# Tuning a nanobody against a cupin protein

The target is a cupin type-2 domain-containing protein from Bacteroidota.

Target sequence: MMKATKLVSIEQGKTVIIPGMTGDWKRLIKPEDTEGREAMGVGFLSQGDERGWHTHPENEDEVLYIISGKALVEWKDKDGKVCKAEAPAGTSIYTPDRMENNISNPYPETMHCAFFIRLNDHK

Starting nanobody, numbered sequentially along the chain: QVQLVESGGGLVQAGGSLRLSCAASGIISRLNSLAWYRQDPGKQRALVARINSADSTDYDDSVKGRFTISRDNAKNTVHLQMNSLKPEDTAVYYCNAFSLFYEEVYWGQGTQVTVSS

Computed backbone of the complex, before any changes:
């Protein structure tokens, strides 16, 4: 497949529907655009919306950036203890593989974020 | 592409046990979540049990202590051990999985579980 520069606006994004995820999530750059190495999208979360508790499999990690609003970030440490942090606009969040996490918006303002998922295959 | 095929459903008396199995055509260790849902006529599918890629589990309150979800990555299978079955557990059970990276949700065709009093 020939590599080419690709531009995708939010309006062109594919709406994502996965059980347990709420909010308006759109995929912009898909795995097939990057030879299976990475994917990118955006989320718009109203009050009460959440990505939902999930875990990335081995060698898959994620970076998320808060564009506007605020998010609640939750994760479980190695002992299963729930850790929490508030992430206002301008915050970057790294989610390693095999870590249970959730990103949600319990706050009144709509939260807008971008996310980047990487499949890091070792060769 | 992952295809899911359920088996192990059937007719059982109240108090009995069943073990549902879900065979996957793809590598299940690459999926974010594996789950069993149930569907009653005229209703939406409802979560029964879920297991994530770190082996953490979550159960509907009505089945806690009676049902156990597990997976075998080497065999690409997911199981639901159903003990102390009740007539209320009667439903079609579906295997479910998703990949956040690929934005894909997979469903099996379902297997009927019927619990007689």

All structures and changes in binding described here are computed, and none has been checked by experiment.

## 1. S53D/L100D/V105W

Q: The binder's Ser53 hydrogen-bonds to the target's Thr55 and His56, its Leu100 rests against target Met21 and Ile117, and its Val105 meets target Ile18 and Pro19. What do two aspartates and a tryptophan do here?

A: This variant is predicted to bind much more weakly than the starting design. Both aspartates form salt bridges with target arginines, but binder Asp100 lies near the like-charged target Glu60, and the tryptophan keeps only target Pro19. Lost hydrophobic contact and repulsion may outweigh the new bridges.

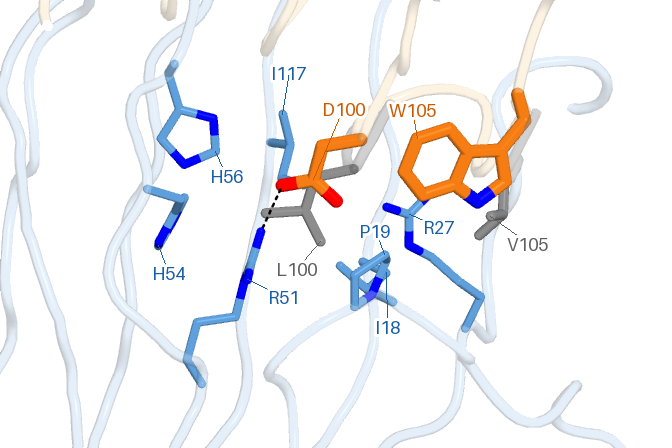
L100D/V105W near target Ile18, Pro19, Arg27 and Arg51, with old side chains gray, new ones orange and target residues blue. Here and below, any dashes link polar atoms that lie close in one sampled model; a bond that most other predictions lack is treated as absent in the text.

## 2. N52F

Q: Binder Asn52 hydrogen-bonds to target Thr55 and Glu100. What if it becomes phenylalanine?

A: Predicted binding is about the same, so the starting design stays. The ring lies against target Trp53, His54 and Glu100, perhaps making up for the lost bonds.

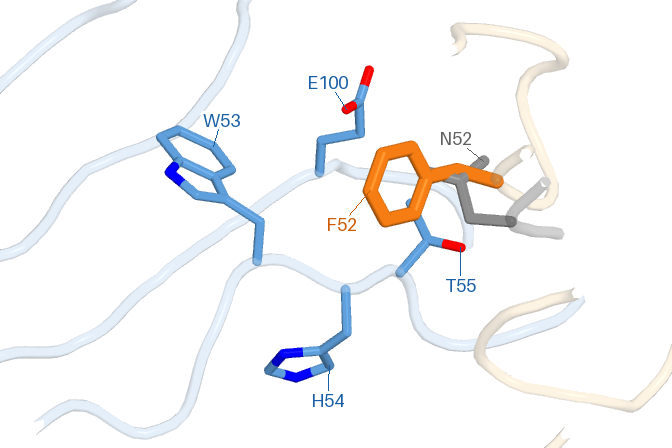
N52F beside target Trp53, His54, Thr55 and Glu100.

## 3. L31F

Q: Binder Leu31 only grazes target Pro57. How does phenylalanine compare?

A: The variant is predicted to bind more tightly and becomes the best design so far. The ring also just grazes that proline, so the contacts do not explain the gain.

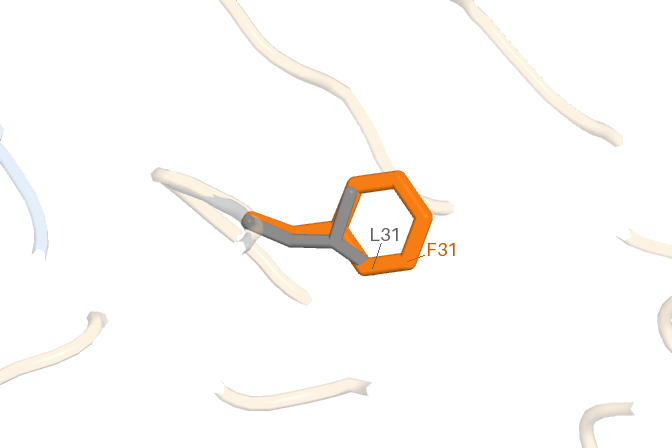
L31F, with no target residue close enough to draw.

## 4. E103A

Q: Binder Glu103 touches target Val16 and forms a salt bridge with target Arg27. What happens with alanine?

A: Tighter binding is predicted, and E103A is carried forward. Only the contact with target Val16 remains. Drawing a charged group out of water is costly, and this salt bridge may not have repaid that cost.

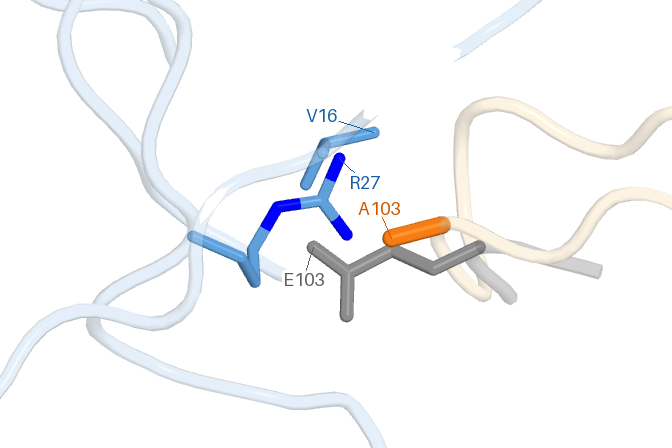
E103A beside target Val16 and Arg27.

## 5. I28L/F98W/A103W

Q: The binder's Ile28 has no lasting target contact, its Phe98 touches target Ile18, and its Ala103 touches target Val16. What comes of a leucine and two tryptophans?

A: Together they are predicted to bind more tightly, and all three join the best design so far. Binder Trp103 nestles among target Lys14, Val16, Met21, Trp25, Lys26, Arg27 and Phe115, hydrogen-bonding to the Lys14 backbone. Binder Trp98 adds target His54, while binder Leu28 remains uninvolved. The large rings probably bury more surface, though this variant cannot divide the credit.

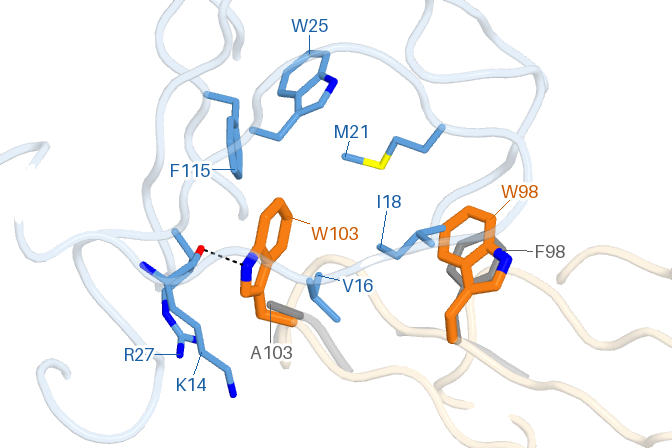
F98W/A103W among target Lys14, Val16, Ile18, Met21, Trp25, Arg27 and Phe115.

## 6. L100G

Q: Binder Leu100 now leans on target Met21 and Arg51. What does glycine change?

A: Binding is predicted to be much weaker, so leucine stays. Glycine makes only a backbone hydrogen bond to target Arg27. Removing the side chain likely costs hydrophobic contact and loosens the binder's CDR3 loop.

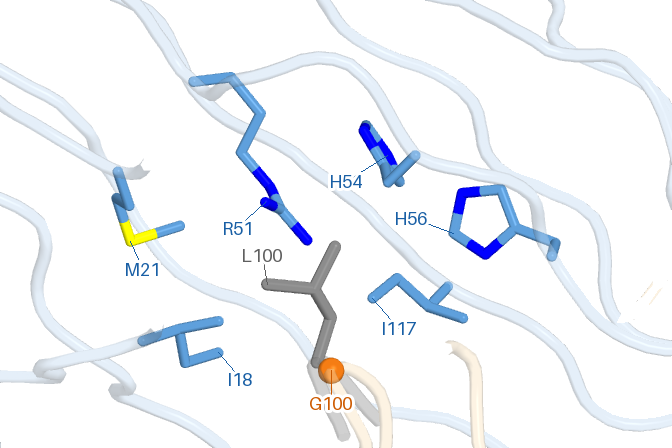
L100G near target Ile18, Met21, Arg51 and Ile117.

## 7. N32D/W98L/W103D

Q: The binder's Asn32 bonds to the target's Thr55 backbone, its Trp98 meets target Ile18 and His54, and its Trp103 covers the patch around target Trp25. How do aspartate, leucine and aspartate fare?

A: The variant is predicted to bind much more weakly and is dropped. Binder Asp32 sits near the negative target Glu60, and binder Leu98 loses target His54. Binder Asp103 gains a salt bridge to target Lys14 but vacates most of the patch. Repulsion and lost packing may both contribute.

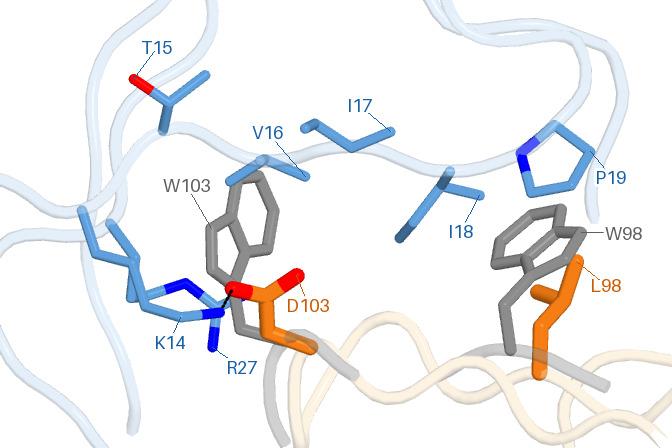
W98L/W103D near target Lys14, Val16, Ile18 and Arg27.

## 8. R30V/N32Y/S53D

Q: Binder Arg30 brushes target Pro57, while binder Asn32 and Ser53 both hydrogen-bond to target Thr55. What follows from replacing all three?

A: Much weaker binding is predicted, and none is kept. Binder Val30 stays marginal, Tyr32 finds no steady partner, and Asp53 trades its hydrogen bonds for a salt bridge with target Arg98. The target's Thr55 loop seems to prefer small, neutral polar partners.

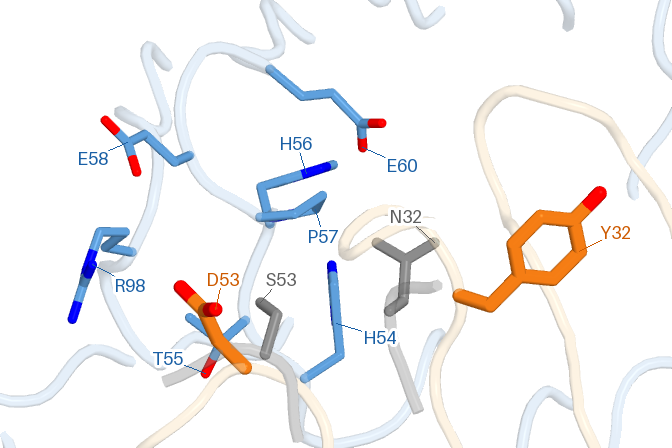
N32Y/S53D near target Thr55, His56, Pro57 and Arg98.

## 9. W98K

Q: Binder Trp98 lies against target Ile18 and His54. What about lysine there?

A: It is predicted to bind much more weakly, so tryptophan remains. The modelled arrangement is too uncertain to read contacts from, but a flexible, charged chain is plausibly a poor substitute for a broad ring.

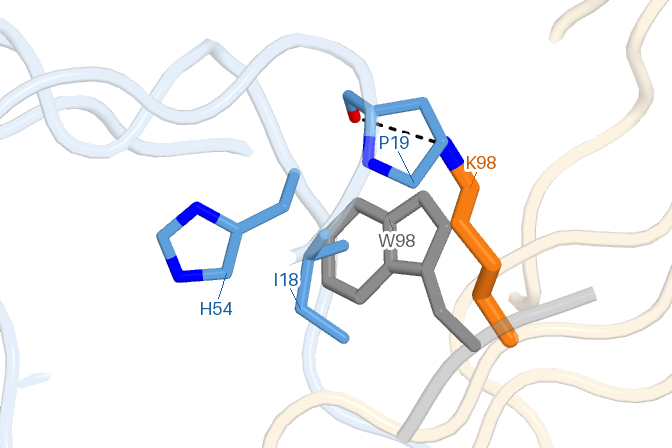
W98K near target Ile18, Pro19 and His54.

## 10. N32L/S53D/N96I

Q: Binder Asn32 and Ser53 bond to the target's Thr55 loop, and binder Asn96 skims target Pro19. What do leucine, aspartate and isoleucine bring?

A: The prediction is much weaker binding, leaving the best design so far unchanged. Neither hydrophobic replacement holds a target contact. Binder Asp53 hydrogen-bonds to target Glu58 and Arg98 instead of Thr55 and His56. Disrupted bonding to this loop is a likely cause, though no replacement is isolated.

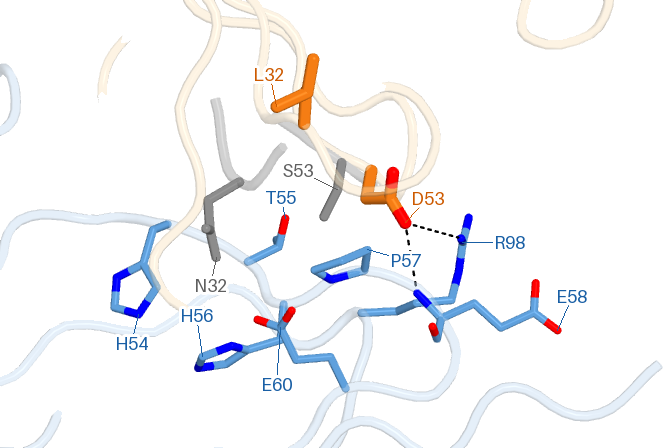
N32L/S53D near target Thr55, His56, Glu58 and Arg98.

## 11. R30H

Q: Binder Arg30 makes only glancing contact with target Pro57. Does histidine alter anything?

A: Predicted binding is essentially unchanged, and arginine stays. Histidine is equally peripheral, which suggests that neither side chain contributes much.

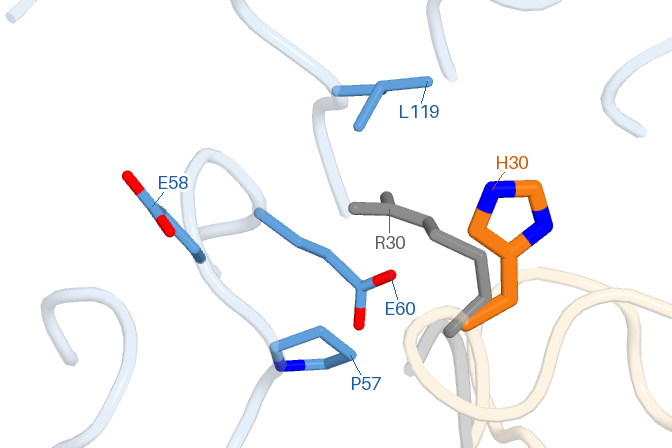
R30H near target Pro57, Glu58, Glu60 and Leu119.

## 12. S53R

Q: Binder Ser53 hydrogen-bonds to target Thr55 and His56 and touches Pro57. How does arginine do?

A: This variant is predicted to bind more weakly and is set aside. Arginine still touches target Pro57 and bonds to Thr55 through its own backbone, but the serine's side-chain bonds disappear. A short hydroxyl group probably suits the spacing better.

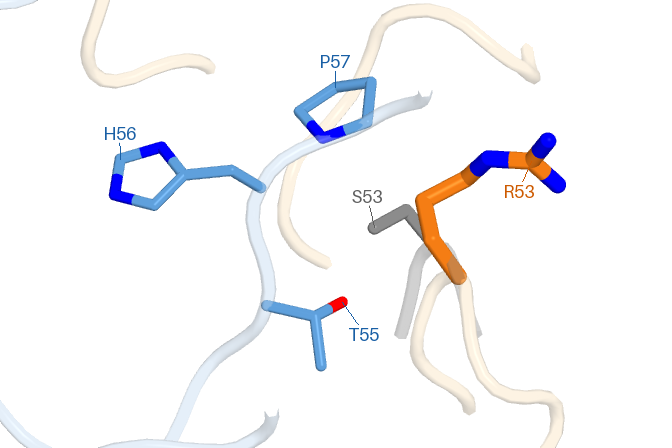
S53R beside target Thr55, His56 and Pro57.

## 13. N96D

Q: Binder Asn96 scarcely reaches target Pro19. What does a negative charge do here?

A: Computed binding holds about level, and asparagine is retained. Aspartate is similar in size and just as lightly engaged, which may be why the charge matters little.

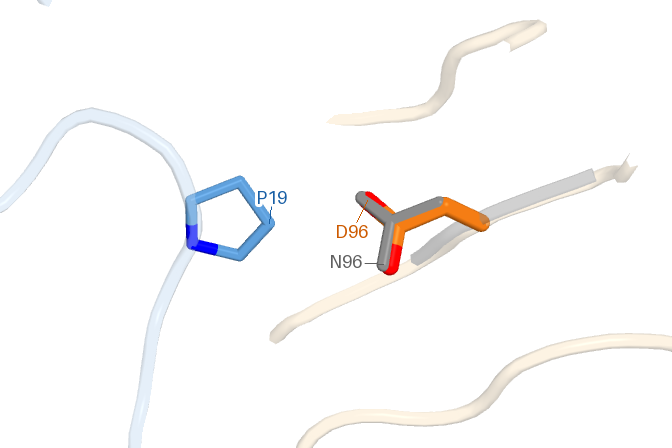
N96D near target Pro19.

## 14. W103E

Q: Binder Trp103 spans a patch that includes target Val16, Met21, Trp25 and Phe115. What if the original glutamate returns?

A: Weaker binding is predicted, so tryptophan stays. Glutamate restores the salt bridge to target Arg27 and touches Val16 but gives up the rest. This single replacement suggests that covering the patch is worth more than pairing charges.

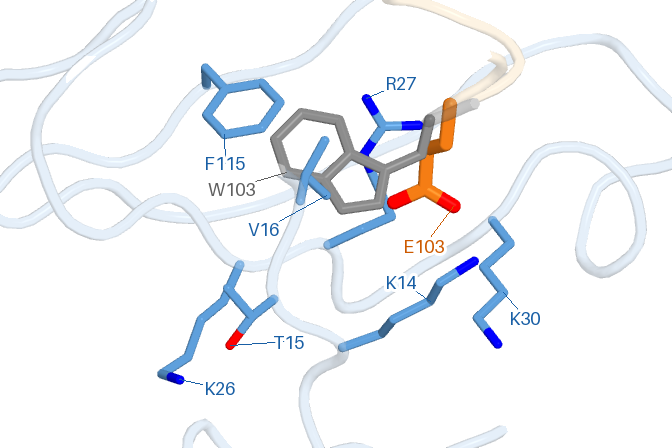
W103E near target Lys14, Val16, Arg27 and Phe115.

## 15. N52P

Q: Binder Asn52 now touches target Thr55 and hydrogen-bonds to target Glu100. What is the effect of proline?

A: The nanobody is predicted to bind more weakly, and the replacement is discarded. Proline contacts target His54 and Glu100 and makes backbone bonds with Thr55, but neighboring binder Ser53 loses its hydrogen bonds to that loop. The rigid ring may push the serine out of position.

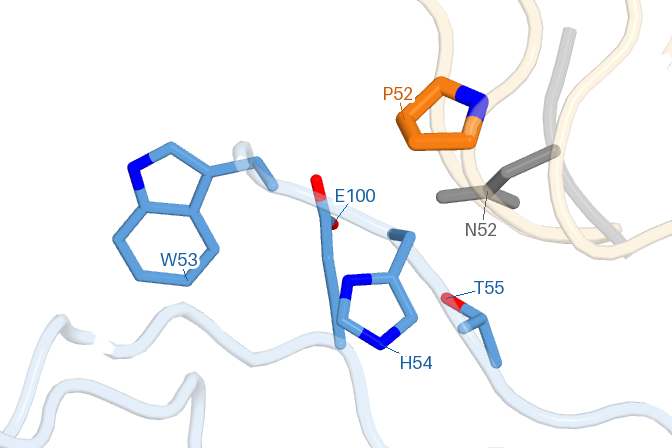
N52P beside target Trp53, His54, Thr55 and Glu100.

## 16. F101L

Q: Binder Phe101 sits among target Pro31, Arg37, Glu38, Ala39, Glu60, Ile117 and Leu119. How does leucine compare?

A: Predicted binding weakens, so phenylalanine is kept. Leucine no longer reaches target Arg37, Ala39 or Glu60, and probably leaves the site underfilled.

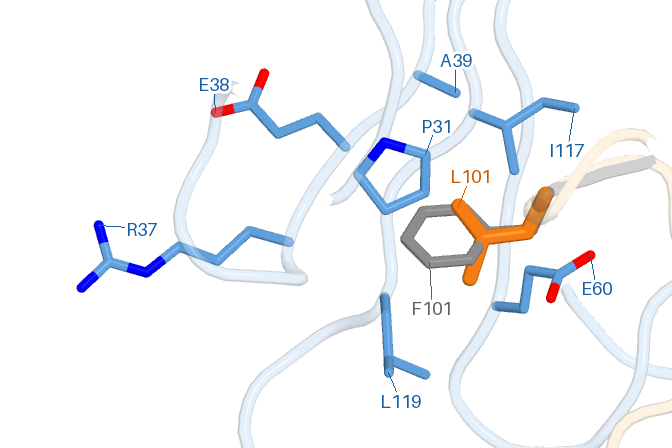
F101L among target Pro31, Arg37, Ala39, Ile117 and Leu119.

## What this target wants from a binder

The best design overall is variant 5, which carries I28L/L31F/F98W/E103W relative to the start and is predicted to bind much more tightly than that design, with a confidently modelled interface.

Final sequence: QVQLVESGGGLVQAGGSLRLSCAASGILSRFNSLAWYRQDPGKQRALVARINSADSTDYDDSVKGRFTISRDNAKNTVHLQMNSLKPEDTAVYYCNAWSLFYWEVYWGQGTQVTVSS

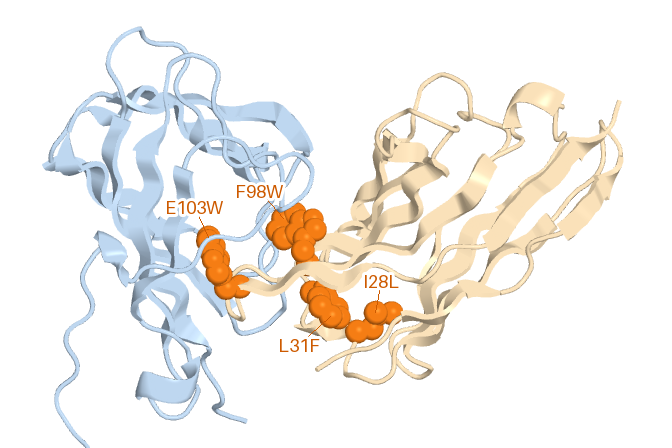
The final complex, with the target pale blue, the binder pale orange and changed side chains as orange spheres.

The predictions favor large hydrophobic side chains in the binder's CDR3: Trp98 against target Ile18 and His54, Leu100 against target Met21 and Arg51, Phe101 among target Pro31, Ile117 and Leu119, and Trp103 across the patch around target Trp25. They also favor binder Phe31, for no evident reason.

Along the target's Thr55 loop, they favor small, neutral hydrogen-bonding residues, most clearly binder Ser53. Binder Asn32 probably belongs here too, though it changes only alongside other replacements. There is more latitude at binder positions 30, 52 and 96, which tolerate histidine, phenylalanine and aspartate respectively.

The predictions argue against shrinking or charging the binder's hydrophobic anchors, placing proline at its position 52 and, more tentatively, putting acids near target Glu60. Giving up close packing or well-placed hydrogen bonds for a salt bridge never improves predicted binding in these variants.